The target was septation protein SpoVG from the Parcubacteria group, or possibly one domain of it. Its site spanned several strands, their adjoining loops and a helix, offering aromatic side chains and prolines alongside both kinds of charge.

Target sequence: MDIEKIEIKVKIIEEKKLKAIITINFGDFVIKGFRVAESEYPNERGDKLWITPPSYRDGSGRYHPIFFMPDKELWEQLKKKMWDEYYRQLNEYHKKRFDLTDDNIPIIN

Starting binder sequence: GNGLSSKYIEAIVEQMFEFALGEAFDSEDDISKLSADAKRDVIERLDTAMSLFEKYGLSGDKYIRNKYLFAKHKRKLFANN

The two are predicted to dock like this:
């Protein structure tokens, strides 16, 4: 698996707890439902945000993960790629809001 | 031992912690409002990951060890509420 060919798509949500949804495109297939949310504990970057893998809910209401990557090094690289893209998209999201504030000044007048 | 088996066990246990903690955060706004079954599910998931961490002696990996400590603390909060 070529990590450089994996595409990470991040949709910024910015609700109270849920911050983003991540979709991973492996080329031949796509995995949806990774979530970025507020966390009590720091992640690998030192921030209180957490990526939770996708799951299914069984008949008794329990959640079971549907994603597992047996290659530890590849998983570490994939997590890094997800965090890098999340922060990149978050920065663009905030920058776009500041730019729109400048554009709104004449309207407020 | 087996280097491949060691890295595989680390991958399993780390991803078990990541899922268990993530699910705990999603359910947690007010632990006291969760059903007994919901709290038990969280505790069991954390306990399973913690037991494997202890069984395979994974304290040498800083990031897995940190998640073990987070799980231990989170388990206590769920058990006490």
């Amino acid at each position: 698996m070529d990590i450089e060919k994996i595409e990470i798509k991040v949709k910024i949500i910015e609700e109270k707890k849920l911050k983003a949804i991540i979709t991973i495109n492996f080329g031949d297939f796509v995995i949806k439902g990774f979530r970025v949310a507020e966390s009590e504990y720091p992640n690998e970057r030192g921030d209180k945000l957490w990526i939770t893998p996708p799951s299914y809910r069984d008949g008794s209401g329990r959640y079971h993960p549907i994603f597992f990557m047996p290659d530890k090094e590849l998983w570490e690289q994939l997590k890094k790629k997800m965090w890098d893209e999340y922060y990149r998209q978050l920065n663009e999201y905030h920058k776009k809001r500041f730019d729109l504030t400048d554009d709104n000044i004449p309207i407020i007048n | 031992g087996n280097g491949l088996s060691s890295k595989y066990i680390e991958a399993i246990v780390e991803q078990m912690f990541e899922f268990a903690l993530g699910e705990a955060f999603d359910s947690e706004d007010d632990i006291s409002k969760l059903s007994a079954d919901a709290k038990r599910d969280v505790i069991e998931r954390l306990d399973t990951a913690m037991s494997l961490f202890e069984k395979y002696g994974l304290s040498g990996d800083k990031y897995i060890r940190n998640k073990y400590l987070f799980a231990k603390h989170k388990r206590k909060l769920f058990a006490n509420n």

All structures and binding effects described here came from computation, not laboratory measurement. The binder, an 81-residue helical protein, initially laid its first helix across the site, with further contacts from its second and third helices. Every change below was made to the binder.

The first round put isoleucine in place of Leu21, leucine in place of Phe25 and glutamine in place of Glu44. The variant showed better predicted binding and became the best design so far. In the first helix, Ile21 still packed against the target's Trp50 and also reached its Tyr41, while Leu25 preserved the phenylalanine's contacts. Gln44, in the second helix, gave up a salt bridge to the target's Arg62, but the binder's Glu28 gained one to target Lys17. Fuller packing may have helped, though no change was tested alone. All three were carried forward.

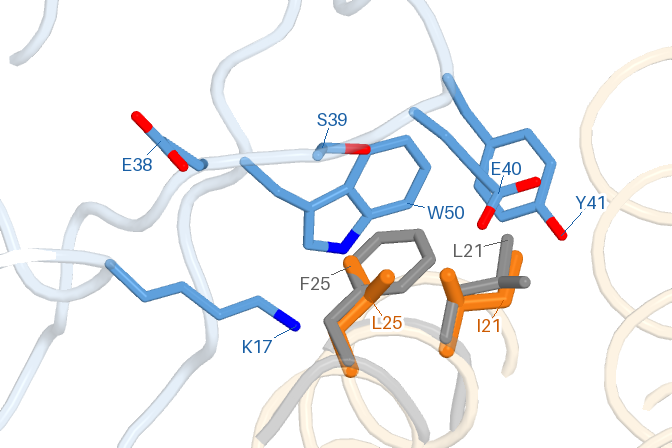
Leu25 and Ile21 near target Tyr41 and Trp50, with old side chains gray, new ones orange and target residues blue. Only one of the repeated predictions is pictured each time, with dashes for its possible hydrogen bonds; the text goes by what most predictions agree on, which may be fewer bonds.

Round two placed tryptophan at Glu14, alanine at Phe19 and valine at Gly22, all in the first helix. The outcome was a large predicted loss of binding, with no reliable placement on the target. Glu14 had paired with the target's Lys79, and Phe19 had rested against its Ser55, Tyr63, His64 and Pro65. Losing both the charge and the ring could explain this.

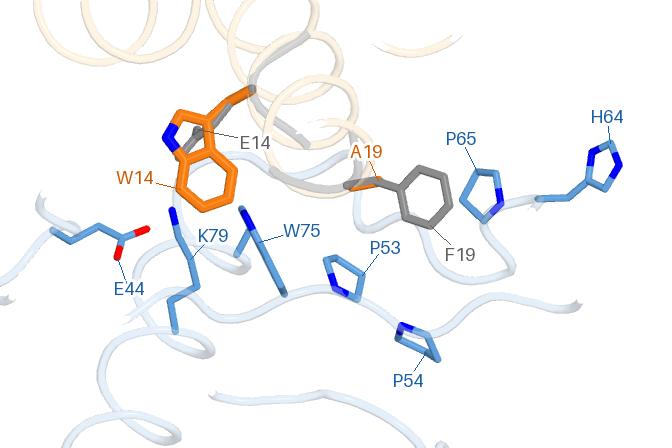
Trp14 and Ala19, laid onto the earlier pose, with target Lys79, His64 and Pro65.

Round three tried tryptophan in place of both Glu18 and Phe19, with methionine in place of Ile21. All told, the variant was predicted to bind far more weakly, and its position was uncertain. Glu18, in the first helix, had formed a hydrogen bond to the target's Trp75 and a salt bridge to its Lys79. Tryptophan cannot supply that negative charge, and adjacent bulky rings may have crowded the interface.

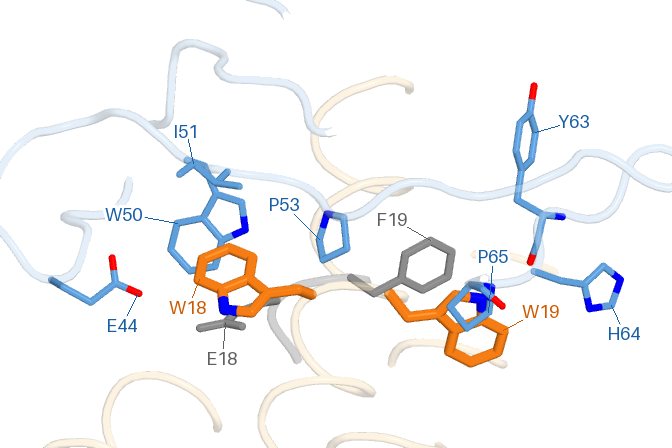
Trp18 and Trp19, laid onto the earlier pose, with target Trp50 and Pro65.

Round four introduced leucine in place of Ala11, asparagine in place of Gln15 and leucine in place of Ile21. The prediction flagged affinity as sharply down and gave no trustworthy pose. Ala11 had sat against the target's Pro70 and Lys72, perhaps leaving little spare room. Gln15 had hydrogen-bonded to the backbone of target Met69, which the shorter asparagine might not reach.

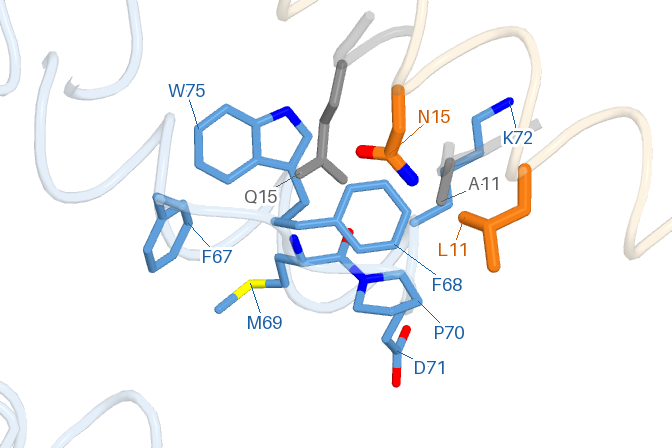
Asn15 and Leu11 with target Met69, Pro70 and Lys72.

Round five used aspartate in place of Glu14 and, in the third helix, lysine in place of Tyr63 and leucine in place of Phe70. Against the best design so far, the variant was predicted to bind much more weakly. Asp14 kept the bridge to target Lys79. Lys63 traded hydrogen bonds with target Glu44 and Lys79 for a bridge to Glu76. Leu70 lost target Pro42, and the binder's Glu18 parted from target Trp75. The new charge pair apparently could not repay these losses.

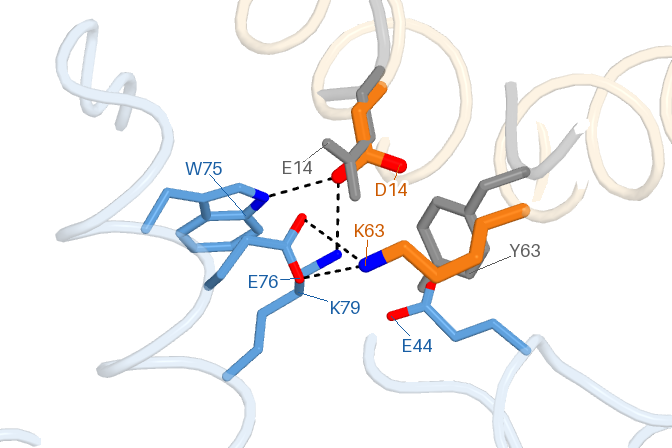
Asp14 and Lys63 with target Glu44, Glu76 and Lys79.

Round six brought tyrosine in place of Ile21, valine in place of Glu23 and leucine in place of Phe70. The variant showed much poorer predicted binding. Tyr21 hydrogen-bonded to the backbone of target Glu38 but left Tyr41. Val23 touched target Tyr63 instead of pairing with Arg35, and Leu70 lost target Pro42 and Trp50. The binder's Glu18 also lost its backbone hydrogen bond with Trp50, suggesting a disturbed fit around that ring.

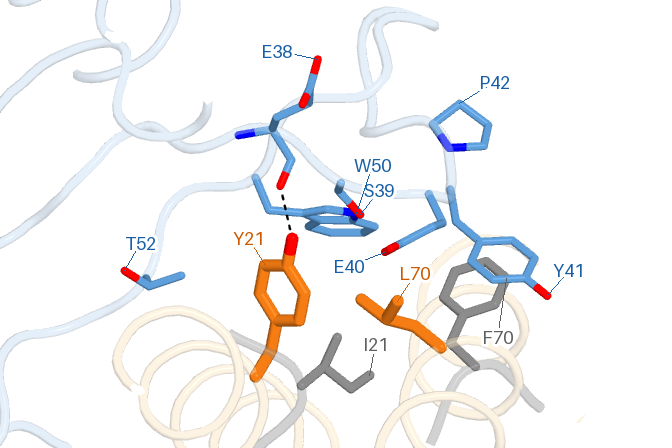
Tyr21 and Leu70 with target Glu38, Tyr41 and Trp50.

Round seven set tyrosine in place of Phe19, alanine in place of Ile21 and asparagine in place of Arg45. The result was a steep fall in predicted binding, without a dependable pose. Arg45 had only grazed the target's Tyr63, whereas Ile21 had packed against its Tyr41 and Trp50. Alanine would probably leave a gap there.

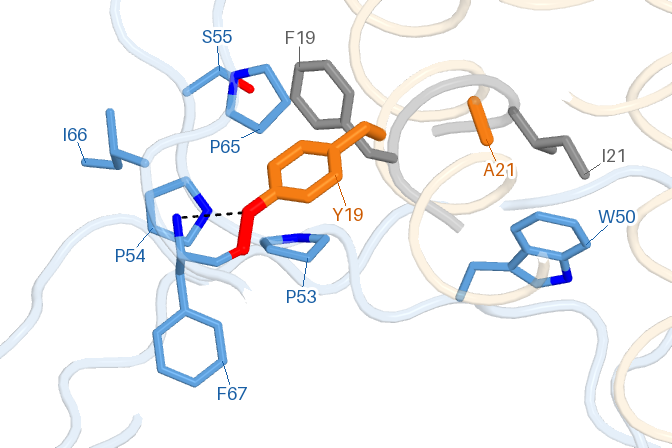
Tyr19 and Ala21 with target Trp50, Pro53 and Pro65.

Round eight again put tyrosine in place of Phe19, now with methionine in place of Ile21 and glutamate in place of the loop residue Asp29. Overall, modelled binding was far weaker. Met21 kept the isoleucine's partners. Tyr19 hydrogen-bonded to the backbone of target Pro54 and Phe67 but left Ser55, Tyr63 and His64, as though its hydroxyl had repositioned the ring. The binder's salt bridges from positions 29 and 23 to target Lys17 and Arg35 also disappeared.

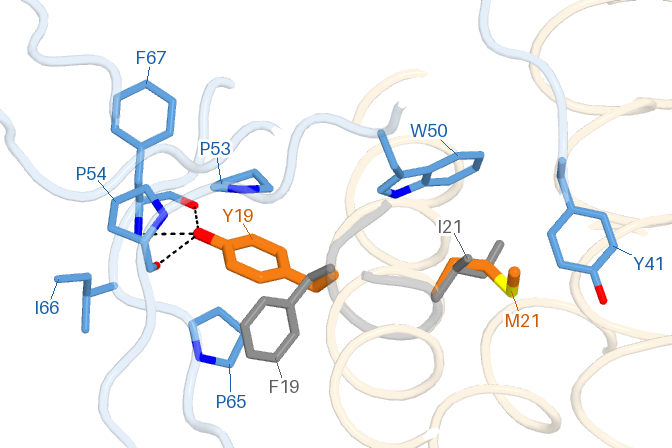
Tyr19 and Met21 with target Pro54, Phe67 and Trp50.

Round nine tested leucine in place of both Lys7 and Phe19, and tyrosine in place of Phe70. Predicted affinity went far down, and no convincing arrangement emerged. Leu7 could not keep lysine's bridge to the target's Glu73, while Leu19 lacked the flat face that may have suited target His64 and Pro65.

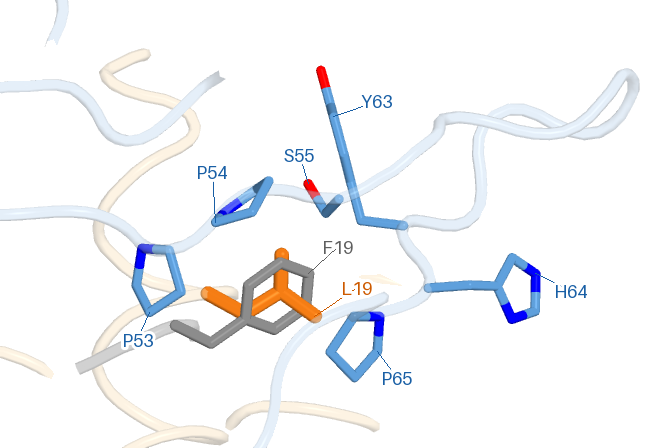
Leu19 with target Tyr63, His64 and Pro65.

Round ten put alanine in place of Gly22, glutamate in place of Asp29 and methionine in place of Arg45. Beside the best design so far, the variant was expected to bind far less tightly, and its placement was unresolved. Gly22 had just brushed the target's Trp50 and Thr52, so even a methyl group might have intruded. Disturbing Asp29's bridge to target Lys17 was another possible cause.

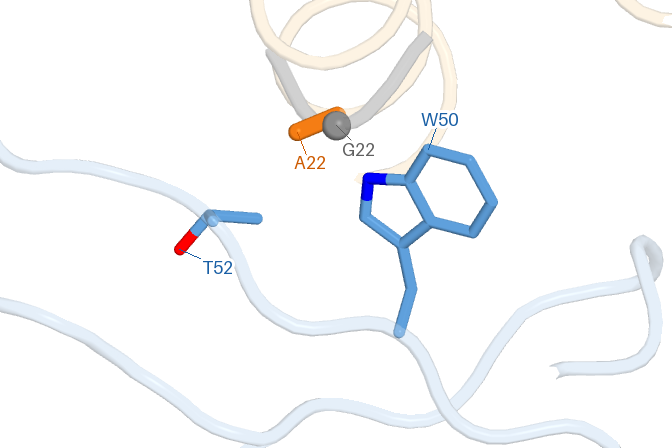
Ala22 with target Trp50 and Thr52.

Round eleven combined serine in place of Glu14, tyrosine in place of Gly22 and glutamine in place of the loop residue Asp61. The variant showed far poorer computed binding and no credible pose. The lost acids had paired with the target's Lys79 and Lys72, respectively, and tyrosine added bulk where space may have been scarce.

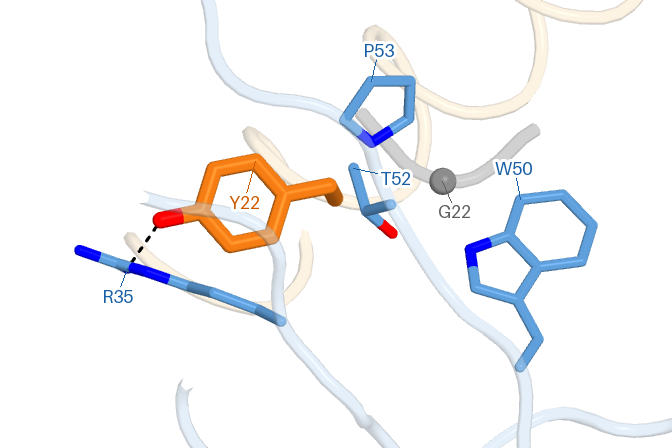
Tyr22 with target Arg35, Trp50 and Thr52.

Round twelve tried leucine in place of Phe19, glutamate in place of Asp41 and methionine in place of Lys74. The predicted outcome was a large loss of binding, with the pose in doubt. Asp41 had contacted the target's Arg62 and Tyr63 backbone, and Lys74 had paired with its Glu40. Uncharged methionine could not sustain that pair, and position 19 again lacked its ring.

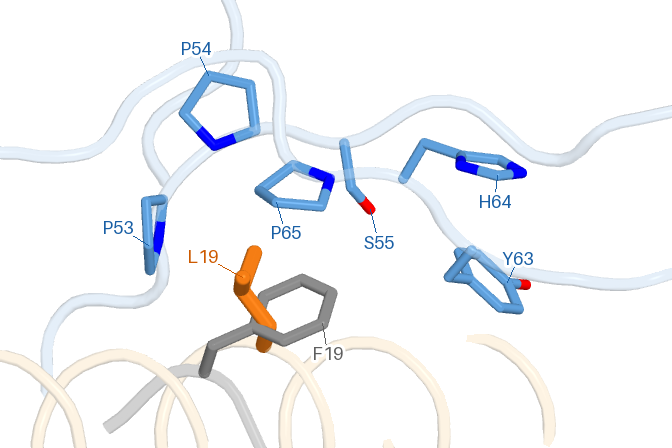
Leu19 with target Ser55, Tyr63 and Pro65.

Round thirteen put lysine in place of both Tyr8 and Glu14, and glutamine in place of Glu28. Altogether, the variant was predicted to bind far more weakly and could not be placed reliably. Tyr8 had packed against the target's Pro70, and the acids had paired with its Lys79 and Lys17. Although Glu14 also lay near target Glu44 and Glu76, reversing its charge could have introduced repulsion from Lys79.

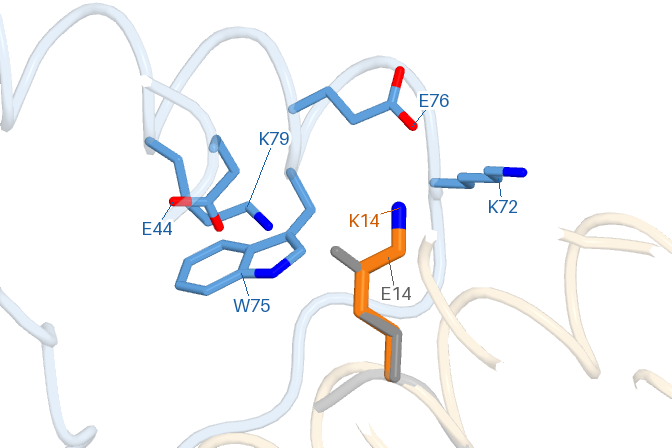
Lys14, laid onto the earlier pose, with target Glu44, Glu76 and Lys79.

Round fourteen brought serine in place of Lys7, methionine in place of Ile12 and leucine in place of Ser27, all in the first helix. Predicted affinity went up, making this the best design so far. Ser7 exchanged the bridge to target Glu73 for a hydrogen bond to the Lys72 backbone. Met12 packed against target Phe68, which isoleucine had only skimmed, and the binder's Ala11 gained target Asp71. This end of the helix may have settled closer. Position 27 had no lasting contact before or after, leaving its role unexplained. All three changes were kept.

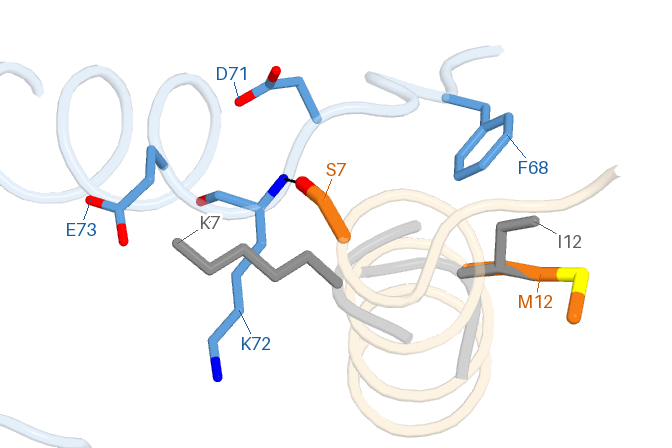
Ser7 and Met12 with target Phe68, Lys72 and Glu73.

Round fifteen used methionine in place of Phe19, asparagine in place of Asp41 and proline in place of Lys67. Compared with the new best design, modelled binding was much weaker. Met19 held the target's Ser55 and Pro65 but lost Pro53, Tyr63 and His64, and Asn41 scarcely reached target Arg62. Pro67 lost the bridge to target Glu44 and the packing on Trp50, and may have distorted the third helix.

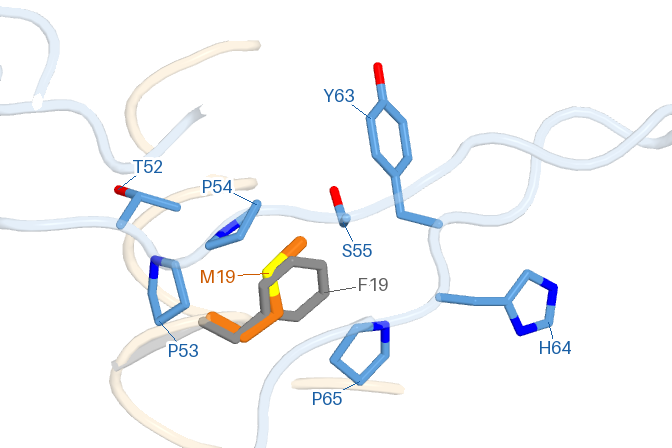
Met19 with target Pro53, Ser55 and Pro65.

Round sixteen placed aspartate at Glu10, arginine at Glu14 and isoleucine at Phe70. The variant showed much poorer predicted binding. Asp10 kept the bridge to target Lys72. Arg14 paired with target Glu76 instead of Lys79 but approached the like-charged Lys72, and Ile70 lost target Pro42. The binder's Ser7 hydrogen bond and Ala11's contact with target Asp71 vanished too, suggesting that the first helix had shifted.

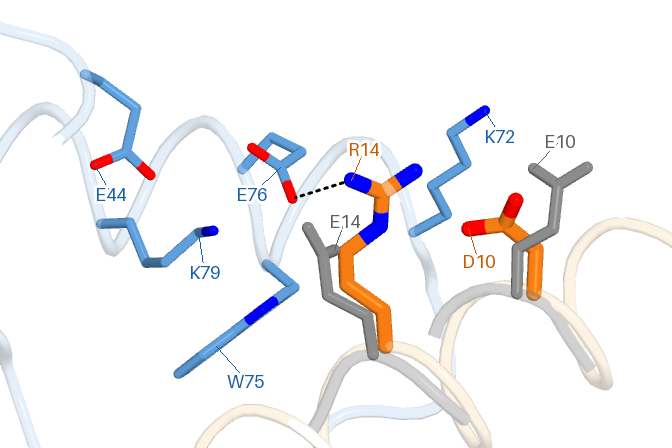
Arg14 and Asp10 with target Lys72, Glu76 and Lys79.

The best design overall came from round fourteen and included the first round's changes. It had a confidently modelled interface and was predicted to bind far better than the start.

Final binder sequence: GNGLSSSYIEAMVEQMFEFAIGEALDLEDDISKLSADAKRDVIQRLDTAMSLFEKYGLSGDKYIRNKYLFAKHKRKLFANN

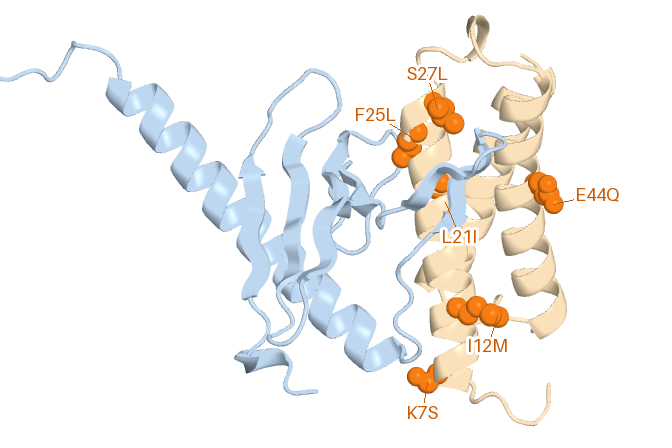
The final complex, with the target pale blue, the binder pale orange and side chains differing from the start as orange spheres.

The predictions favored a closely fitted first helix, although grouped changes left each position's share uncertain. They favored binder Phe19 against the target's Pro53, Tyr63, His64 and Pro65, and binder Ile21, Leu25 and Phe70 around its Tyr41 and Trp50. Flexible, nonpolar Met12 suited target Phe68, while small Ser7 and Ala11 and the longer, polar Gln15 fitted the target's loop and helix from Met69 to Trp75.

Around this packing, the favored design kept Glu14 and Glu18 facing target Lys79, further acids facing target Lys17, Arg35 and Lys72, and Lys67 and Lys74 facing target Glu44 and Glu40. The predictions argued against replacing Phe19, Phe70 or Glu14, adding a side chain at Gly22, or putting proline in the third helix, since every variant with such a change fared far worse. New salt bridges or hydrogen bonds did not rescue variants that gave up established packing.